The site on this target mixes several kinds of chemistry within a small area. Flexible, glycine-rich loops offer exposed backbone polar groups but few side chains to grip. Acidic side chains invite positive charge, yet an arginine among them repels it. A small greasy patch of leucine and valine rewards nonpolar or aromatic contact. A binder has to satisfy all three at once, here with two packed helices.

The target is the tRNA threonylcarbamoyladenosine biosynthesis protein TsaE from an Acidobacteriota bacterium, possibly a single domain of it. TsaE is an ATPase that takes part in a universal modification of transfer RNA. The structures are predicted, and every gain, loss or null effect described here is likewise a computational estimate, not a measurement.

Target sequence: MSDDVFAQLLSSDEWVTHTPEQTFNLGVRIGERLTGGEILLLDGPLGAGKTVFVKGVAAGLGMAEDEVTSPSFTLVNVYTDGLVTLYHLDLYRLNEGAHAAQTVGLDEMLSDETAVIIIEWAGRLKNYPLPEPSVWNVSITGDGDAPRRIILSNAPDAKSEEGCNFPA

Starting binder, a 69-residue minibinder: MIRYDESGRVKLTVGPDEVRVEVPNDPDDLLAAMRLMQRFVKPHRDLSEAQMEGLRREWRRVRRMLKAQ

This is the structural model for those sequences.
């Protein structure tokens, strides 16, 4: 198998962004590396740039990014104008465990092997089973005028590194 | 409409009744085909439902070939 193929796929990495435009462009780069079926567990404080990042990912997937909005109140936003379906979930308001997954219909989303799923506040899922090779953690830290630090890690890699935390 | 990737080995055809990707069964070419389709869809917002369905079908087919590598 060619090592060049793996270099063009999503891999664990870290970036610093200084503007919303840079955060958007990082999202585009990440979206362009997706092949479908990825689950992004997105964590960060209010105002960190999560929606800007998701707009970028949608654009990288070939979607109309101007339609992307925060799912904080809707729980689930679905975007179908690209090559795959993009689900954008926010679990903040939900009770933990299987209840959260059932409320948003997560198993139905997972049945589409090509769907991309972005989940905010994924800690609400606790130990709910996910296809771990497809799971990526995205941590965005920083607020106000401060730079943002964005860390992407694959869930199996995170398990192999002691002390690695999944932001909630 | 017809598009090629940078190598010339991948060909995307998007017509009124036909969407087809011609791609060697090679990991680099398969990934290039997926990227070509992604870049094609973005500027062509006026694709018909049939054309989009065809692109999604070819995307899934090429993706399965890539994952089988």
């Amino acid at each position: 198998m060619s090592d060049d193929v793996f270099a063009q796929l999503l891999s664990s990495d870290e970036w610093v962004t200084h503007t919303p435009e840079q955060t958007f462009n990082l999202g585009v780069r990440i979206g362009e590396r997706l092949t479908g079926g990825e689950i992004l567990l997105l964590d960060g404080p209010l105002g960190a740039g999560k929606t800007v990042f998701v707009k970028g990912v949608a654009a990288g997937l070939g979607m109309a990014e101007d339609e992307v909005t925060s799912p904080s109140f809707t729980l689930v936003n679905v975007y179908t104008d690209g090559l795959v379906t993009l689900y954008h979930l926010d679990l903040y308001r939900l009770n933990e465990g299987a209840h959260a997954a059932q409320t948003v219909g997560l198993d139905e989303m997972l049945s589409d092997e090509t769907a991309v799923i972005i989940i905010e506040w994924a800690g609400r899922l606790k130990n709910y089973p996910l296809p771990e090779p497809s799971v990526w953690n995205v941590s965005i830290t920083g607020d106000g005028d401060a730079p943002r630090r964005i860390i992407l890690s694959n869930a199996p890699d995170a398990k192999s590194e002691e002390g690695c935390n999944f932001p909630a | 409409m017809i598009r090629y990737d940078e190598s010339g080995r991948v060909k995307l055809t998007v017509g009124p009744d036909e969407v087809r990707v011609e791609v060697p069964n090679d990991p680099d070419d398969l990934l290039a085909a997926m990227r070509l389709m992604q870049r094609f869809v973005k500027p062509h917002r006026d694709l018909s439902e049939a054309q989009m369905e065809g692109l999604r079908r070819e995307w899934r087919r090429v993706r399965r070939m890539l994952k089988a590598q």

In the starting model, helix 1 of the binder lies near target residues Val5, Gln8, Glu32, Arg33 and Thr35. Helix 2 faces the loops around Thr80 to Val84 and Glu113 to Thr114, and both helices reach Leu83. Each variant below is compared with the running best, which at first is this starting design.

### Variant 1: Arg35Trp + Val41Ile

Both positions are on binder helix 1. Arg35 packs on target Arg33 and hydrogen-bonds to the backbone of Gln8, Glu32, Arg33 and Leu34. Val41 packs on target Leu83. Together, the edits are predicted to impair binding, and the running best stays as it is. Trp35 keeps hydrogen bonds only to the backbone of Glu32 and Arg33, while Ile41 adds a contact with Gly82. A likely reason is that tryptophan, with less hydrogen-bonding capacity than arginine, serves this polar stretch less well, though the two edits are not separated.

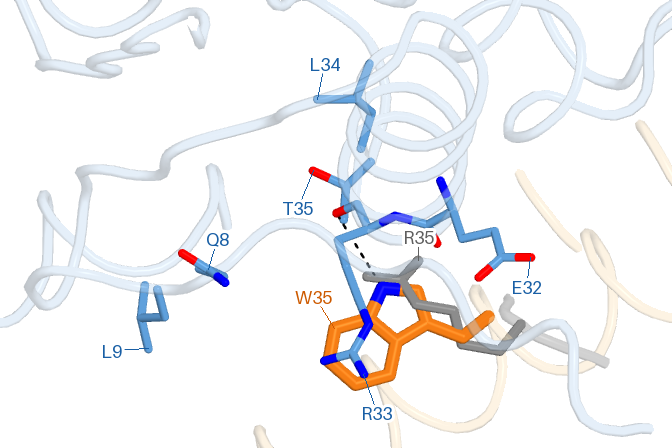
Arg35Trp, with the old side chain in gray, the new one in orange and target residues including Gln8, Glu32, Arg33 and Leu34 in blue. Throughout, dashed lines are the polar contacts of just the one model drawn; some don't hold up in repeat predictions, and the text doesn't count them.

### Variant 2: Arg56Met

Arg56, on binder helix 2, hydrogen-bonds to the backbone of target Thr80 and Gly82 and packs on Leu83. With methionine here, the modelled interface deteriorates, so the edit is not carried forward. Met56 packs on Thr35, Leu83 and Val84 in a different pose. It gains greasy contact but cannot replace the arginine's hydrogen bonds, which may be what costs the variant.

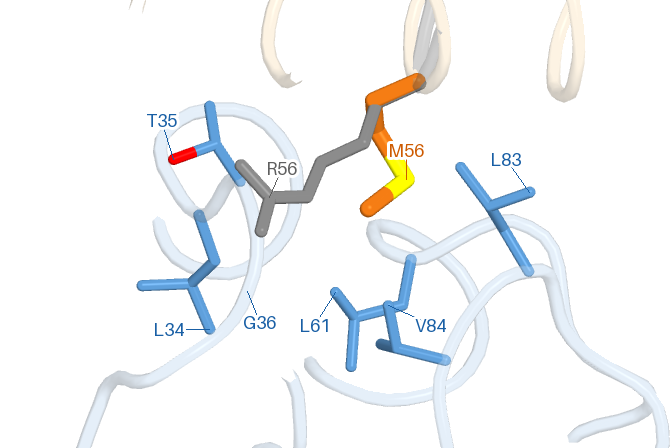
Arg56Met, with the old binder laid onto the new pose, near target Thr35, Leu83 and Val84.

### Variant 3: Leu31Phe + Met37Arg

Leu31 packs on target Gln8 from helix 1. Met37, further along the same helix, only grazes Leu83. This pair is predicted to bind much worse, and the running best is unchanged. The model no longer places the binder with confidence, so there are no new contacts to interpret. The larger ring at 31 or the new charge at 37 could be responsible; the result does not say which.

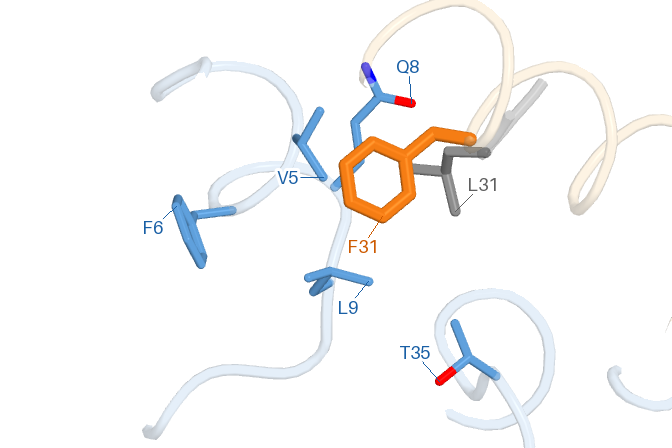
Leu31Phe, with the variant laid onto the earlier design's pose, near target Val5, Gln8 and Leu9.

### Variant 4: Lys42Tyr

Lys42, on helix 1, comes only marginally close to target Ala59 and Gly62. Replacing it with tyrosine is predicted to impair binding, and lysine stays. Tyr42 does pack on Ala59, Gln38 gains contact with Glu32 and a hydrogen bond to the backbone of Leu34, and Val41 reaches Gly62. Arg35, however, loses its hydrogen bonds to the backbone of Gln8, Glu32 and Arg33. The new aromatic contact probably does not repay that polar loss.

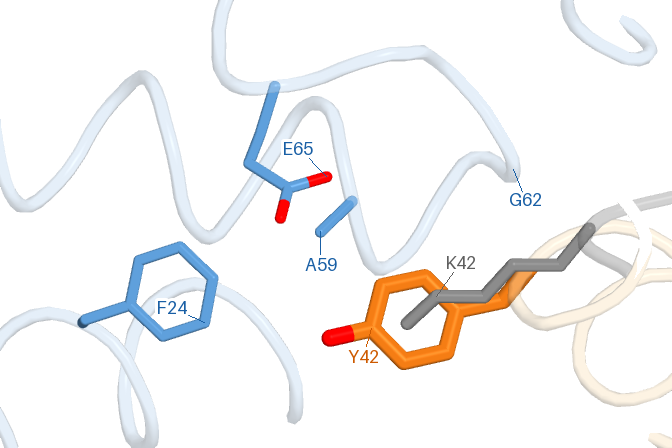
Lys42Tyr, near target Ala59, Gly62 and Glu65.

### Variant 5: Asp28Asn + Trp59Tyr

Asp28, on helix 1, packs on target Val5. Trp59, on helix 2, packs on Thr35, Leu83 and Val84. The modelled interface improves with both edits in place, and this variant becomes the running best. Asn28 still packs on Val5 and now hydrogen-bonds to its backbone. Tyr59 keeps all three of tryptophan's contacts and adds a hydrogen bond to the backbone of Thr35. Gln38 also gains one to the backbone of Leu34. Tyrosine's hydroxyl, which lets an aromatic side chain be polar as well, may contribute, but the edits arrive together and the credit is shared for now.

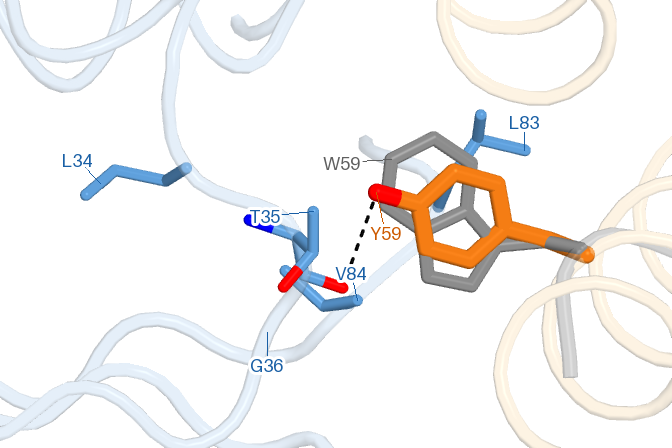
Trp59Tyr, near target Thr35, Leu83 and Val84.

### Variant 6: Arg63Ser

Arg63, on helix 2, hydrogen-bonds to the backbone of target Thr35, Gly36 and Glu113 and packs on Thr114. The serine variant is predicted to bind worse and is set aside. Ser63 comes near Thr35 but makes no firm contact. Serine is polar but short, so it probably cannot span the distance that arginine covers.

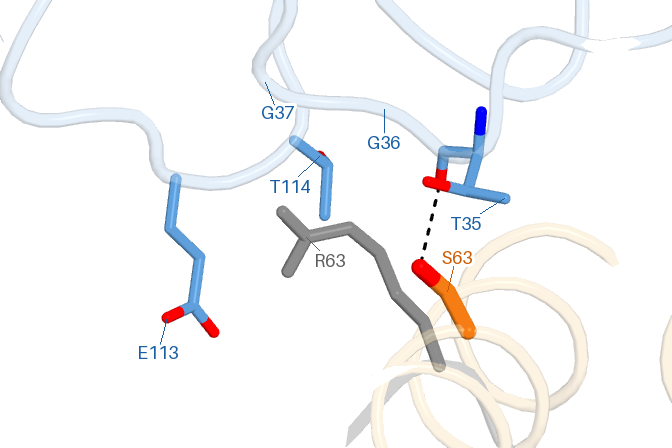
Arg63Ser, near target Thr35, Gly36, Glu113 and Thr114.

### Variant 7: Tyr59Trp

This edit restores the starting residue at 59 while leaving Asn28 in place. Tyr59 packs on target Thr35, Leu83 and Val84 and hydrogen-bonds to the backbone of Thr35. Going back to tryptophan is predicted to impair binding, so tyrosine is retained. Trp59 keeps the packing but loses the hydrogen bond. Binder Lys67 gains a hydrogen bond to Thr35, while Leu31 loses Val5 and Leu9, and Lys42 loses Gly62. The comparison isolates position 59 and favors tyrosine there, plausibly for its added polarity.

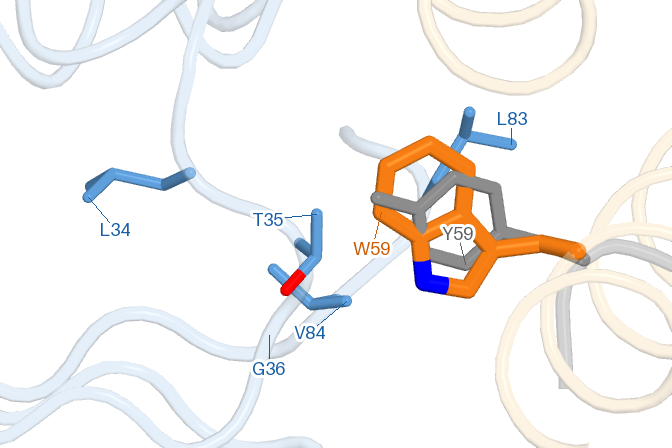
Tyr59Trp, near target Thr35, Leu83 and Val84.

### Variant 8: Gln38Tyr + Lys42Tyr

In the running best, Gln38 packs on target Leu83 and hydrogen-bonds to the backbone of Leu34. Lys42 forms a salt bridge with Glu32 and packs on Gly62. Two tyrosines in their place cause the modelled interface to deteriorate sharply, and neither is kept. Tyr38 packs on Glu32 and Leu61, Tyr42 packs on Ala59 and Gly62, and Arg45 gains a salt bridge with Asp81. Losing the lysine's charge pairing with Glu32 may be part of the cost, but the new contacts do not account for so large a drop.

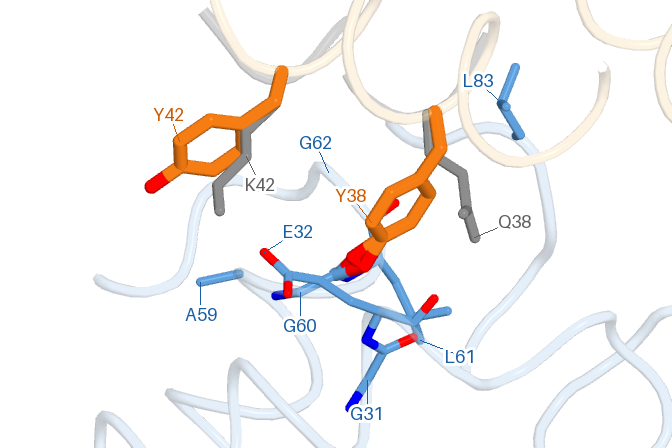
Gln38Tyr and Lys42Tyr, near target Glu32, Ala59, Leu61, Gly62 and Leu83.

### Variant 9: Val41Met + Arg60Asn + Arg63His

Val41 packs on target Leu83. Arg60, on helix 2, packs on Thr114 and hydrogen-bonds to it, and Arg63 holds the backbone of Thr35, Gly36 and Glu113 while packing on Thr114. The triple edit is predicted to bind far worse, leaving the running best in place. No reliable placement of the binder emerges. Shortening two arginines beside the same loop is a plausible cause, though the three edits cannot be told apart.

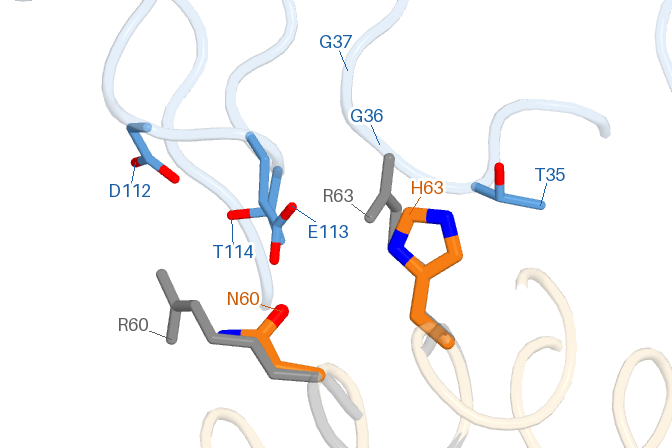
Arg63His and Arg60Asn, with the variant laid onto the earlier design's pose, near target Thr35, Gly36, Asp112, Glu113 and Thr114.

### Variant 10: Met34Arg

Met34, on helix 1, packs on target Thr35. With arginine instead, binding is predicted to become much worse, and methionine remains. Arg34 still packs on Thr35, adds contact with target Arg33 and hydrogen-bonds to the backbone of Glu32. Lys42 gains a salt bridge with Glu65, but Leu31 loses Val5, Gln8 and Leu9. Placing a second positive charge against Arg33 is probably unfavorable, and the extra polar contacts do not make up for it.

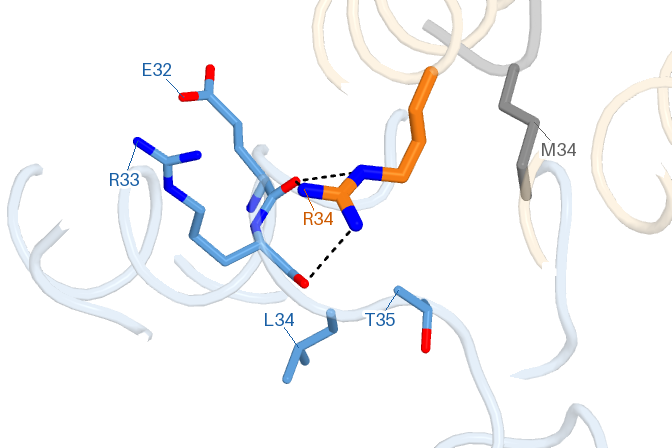
Met34Arg, near target Glu32, Arg33, Leu34 and Thr35.

### Variant 11: Leu31Gly + Lys42Arg

Leu31 packs on target Val5, Gln8 and Leu9, and Lys42 pairs with Glu32 and packs on Gly62. The modelled interface deteriorates with this pair, and it is dropped. Gly31 has no steady contact with the target. Arg42 forms its salt bridge with Glu65 instead of Glu32. Arg35 also loses the backbone of Gln8, and Gln38 loses Leu83. Glycine has no side chain with which to replace leucine's packing, which may explain part of the loss, but the edits are not separated.

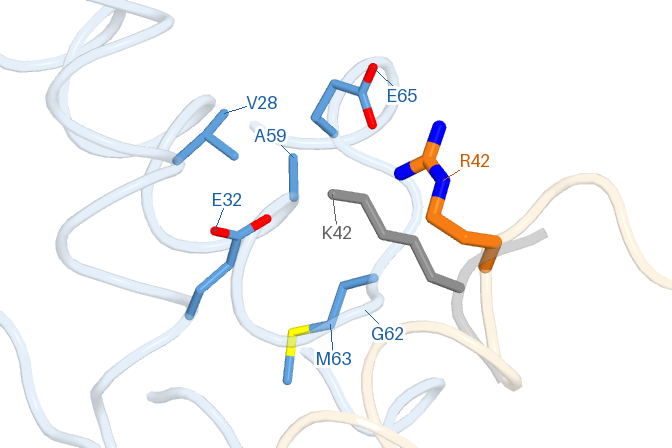
Lys42Arg, near target Glu32, Ala59, Gly62 and Glu65.

### Variant 12: Leu31Arg + Gln38Tyr + Lys42Tyr

This combines the two tyrosines of variant 8 with a new edit at 31. Leu31 packs on target Val5, Gln8 and Leu9; Gln38 touches Leu83 and the backbone of Leu34; Lys42 pairs with Glu32 and packs on Gly62. The trio is predicted to improve binding and becomes the running best.

The pose shifts. Tyr38 now packs on Glu32, Leu34, Gly60, Leu61 and Leu83 and hydrogen-bonds to the backbone of Leu34. Tyr42 packs on Ala59, Gly62 and Glu65 and hydrogen-bonds to Glu65. Arg39 gains a salt bridge with Glu32. Some contacts go, among them Tyr59 with Thr35 and Arg60 with Thr114. Arg31 itself has no steady target contact, yet its presence is the only difference from variant 8. One inference is that giving up leucine at 31 lets the binder settle where both aromatic rings are better used.

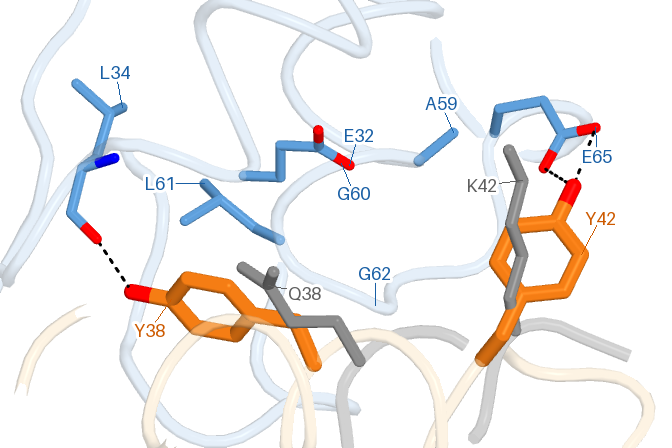
Gln38Tyr and Lys42Tyr, near target Glu32, Leu34, Leu61, Gly62 and Glu65.

### Variant 13: Met37Leu + Tyr38Lys

Met37 only skims target Leu83, whereas Tyr38 makes the broad contacts just described, from Glu32 to Leu83. The pair is predicted to bind worse, and both original residues stay. Leu37 touches Leu83 as lightly as methionine did. Lys38 hydrogen-bonds to the backbone of Gly31, Glu32 and Leu34, but packs only on Glu32 and Leu61. Lysine has no aromatic ring with which to cover the greasy patch, a probable cause if position 38 dominates.

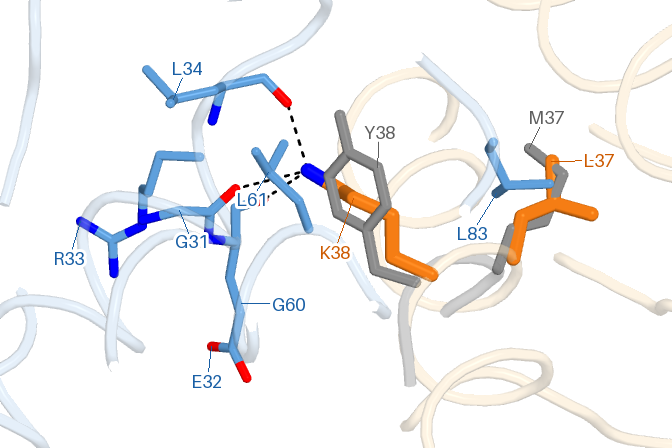
Tyr38Lys and Met37Leu, near target Gly31, Glu32, Leu34, Leu61 and Leu83.

### Variant 14: Arg20Glu

Arg20 sits on a strand of the binder, away from the helices at the interface, and has no steady contact with the target. Reversing its charge is predicted to impair binding severely, and arginine is kept. Glu20 does not touch the target either, so the contacts leave this result unexplained. An effect within the binder itself is possible.

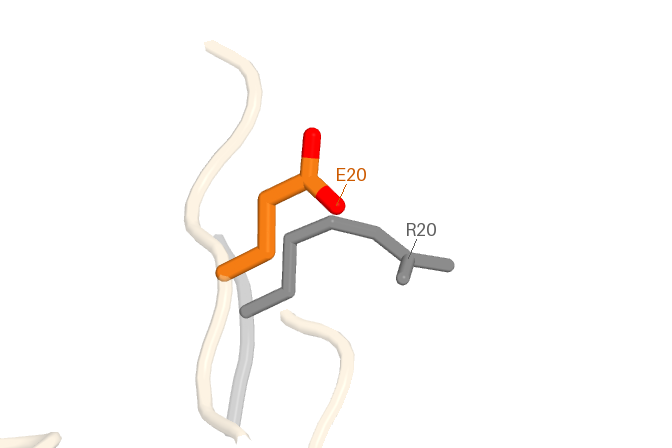
Arg20Glu, with no target residue close enough to be drawn.

### Variant 15: Asn28Asp

This edit restores the starting residue at 28. Since the pose shifted in variant 12, Asn28 no longer has a steady target contact. Predicted binding is essentially unchanged, and the running best keeps asparagine. Asp28 makes no steady contact either, and the only recorded loss is Val41 against Gly62. The two side chains are similar in size, and with neither engaged, the added charge seems to matter little here.

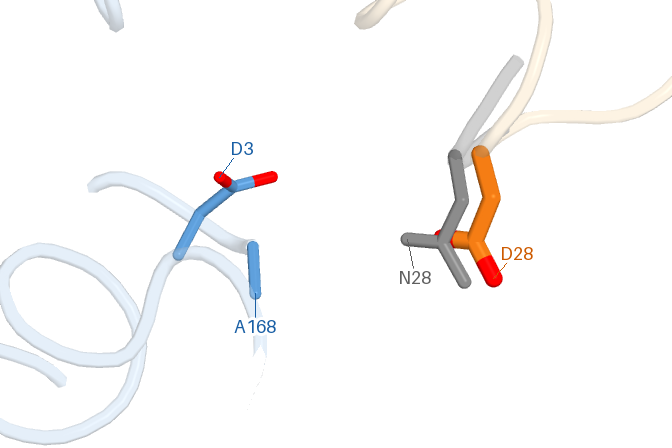
Asn28Asp, near target Asp3 and Ala168.

### Variant 16: Pro43Glu

Pro43 lies in helix 1 and has no steady contact with the target. Glutamate in its place is predicted to improve binding, and the variant becomes the running best. Glu43 makes no steady contact itself. Nearby, Arg45 gains a salt bridge with target Asp81, while Arg39 loses its pairing with Glu32 and Val41 loses Gly62. Proline generally fits poorly inside a helix and glutamate fits well, so the benefit may come through the binder's own shape.

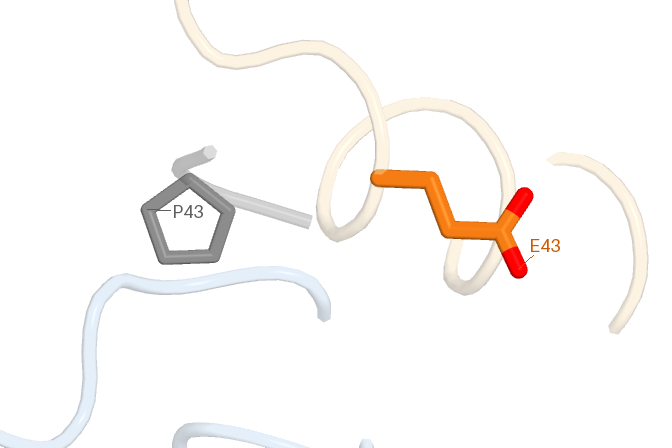
Pro43Glu, with the old binder laid onto the new pose and no target residue close enough to be drawn.

### Variant 17: Arg31Gly + Arg63Tyr

Arg31 comes only loosely near target Arg33 and Thr35. Arg63 still hydrogen-bonds to the backbone of Thr35, Gly36 and Glu113 and packs on Thr114. The double edit is predicted to bind far worse, and both arginines remain. The binder can no longer be placed reliably. Tyrosine lacks arginine's positive charge and much of its hydrogen-bonding capacity, a likely factor, although the change at 31 could also contribute.

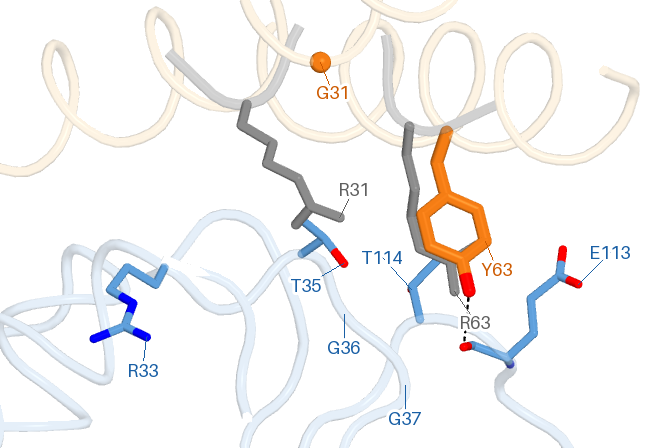
Arg63Tyr and Arg31Gly, near target Arg33, Thr35, Gly36, Glu113 and Thr114.

### Variant 18: Arg63Leu

Here position 63 changes alone, from the same set of contacts. The modelled interface deteriorates badly, and arginine stays. Again, no trustworthy pose remains. Leucine is sizeable but nonpolar, so it cannot form the hydrogen bonds that Arg63 makes to the loop backbone, which probably explains much of the loss.

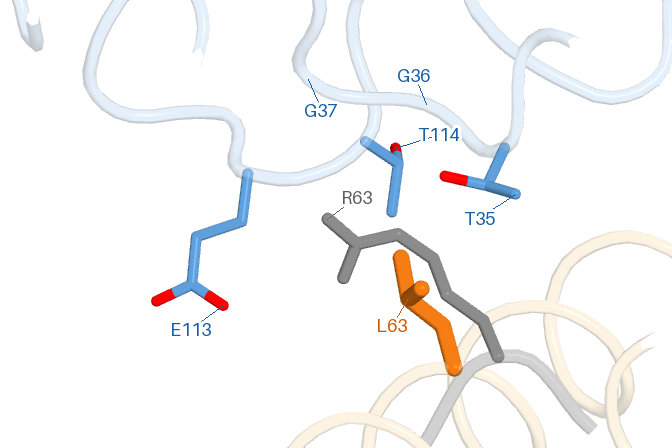
Arg63Leu, near target Thr35, Gly36, Glu113 and Thr114.

### Variant 19: Val41Trp + Arg63Ala

Val41 packs on target Leu83, and Arg63 makes its usual contacts with Thr35, Gly36, Glu113 and Thr114. Together the edits are predicted to make binding much worse, and neither is adopted. The model gives no dependable placement. Alanine removes all of the arginine's polar reach, a plausible cause in itself, but the bulk of Trp41 may also do harm.

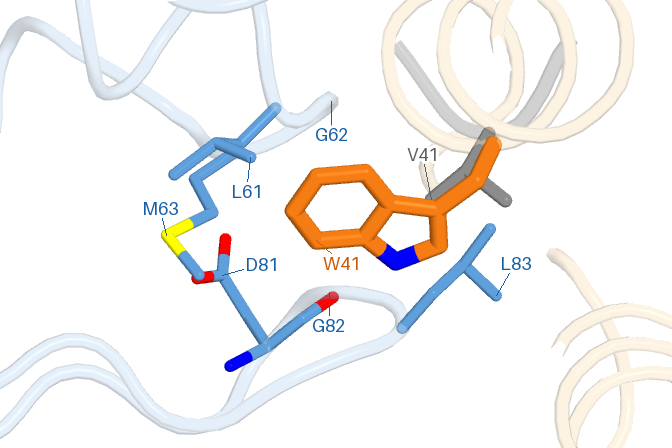
Val41Trp, with the variant laid onto the earlier design's pose, near target Leu61, Gly62, Asp81, Gly82 and Leu83.

### The best design and what the site wants

The overall best is the design reached with Pro43Glu. It differs from the start by Asp28Asn, Leu31Arg, Gln38Tyr, Lys42Tyr, Pro43Glu and Trp59Tyr, and it is predicted to bind far better than the starting design.

Final binder: MIRYDESGRVKLTVGPDEVRVEVPNDPNDLRAAMRLMYRFVYEHRDLSEAQMEGLRREYRRVRRMLKAQ

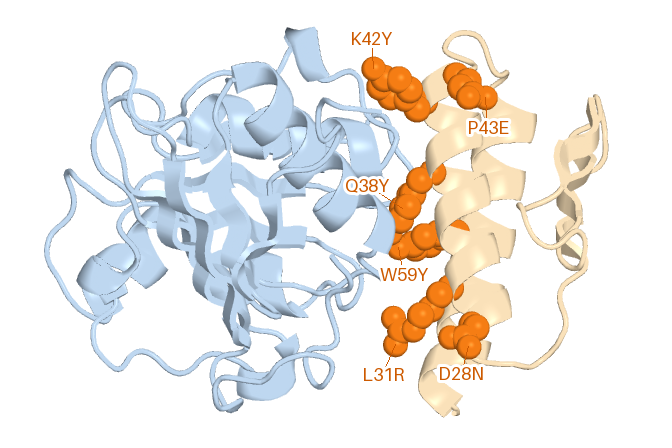
The whole final complex, with the target in pale blue, the binder in pale orange and the side chains that differ from the start as orange spheres.

The predictions favor a long, polar, positively charged side chain at binder position 63, where it reaches the backbone of target Thr35, Gly36 and Glu113. Serine and leucine each fail there alone, and histidine, tyrosine and alanine fail in combinations. Arginine at 56 plays a similar part at Thr80 and Gly82, though methionine is the only alternative tried.

Against Leu83 and Val84, position 59 favors tyrosine over tryptophan, the clearest single preference among the aromatic edits. Tyrosines at 38 and 42 cover the surface from Glu32 to Glu65, but their value depends on context: they help alongside Arg31 and hurt alongside Leu31. Arg31 has not been tested alone, so its own contribution is open.

Near target Arg33, position 34 favors an uncharged methionine over arginine. Arginine at 35 and valine at 41 look worth keeping, but their replacements were tried only alongside other edits. Residues off the interface count too: Pro43Glu helps and Arg20Glu hurts without either touching the target, while asparagine and aspartate at 28 are nearly interchangeable in the later pose.

What to avoid, on this evidence, is trading backbone-reaching arginines for short or greasy side chains, adding positive charge beside Arg33, and assuming that a new contact means a better interface.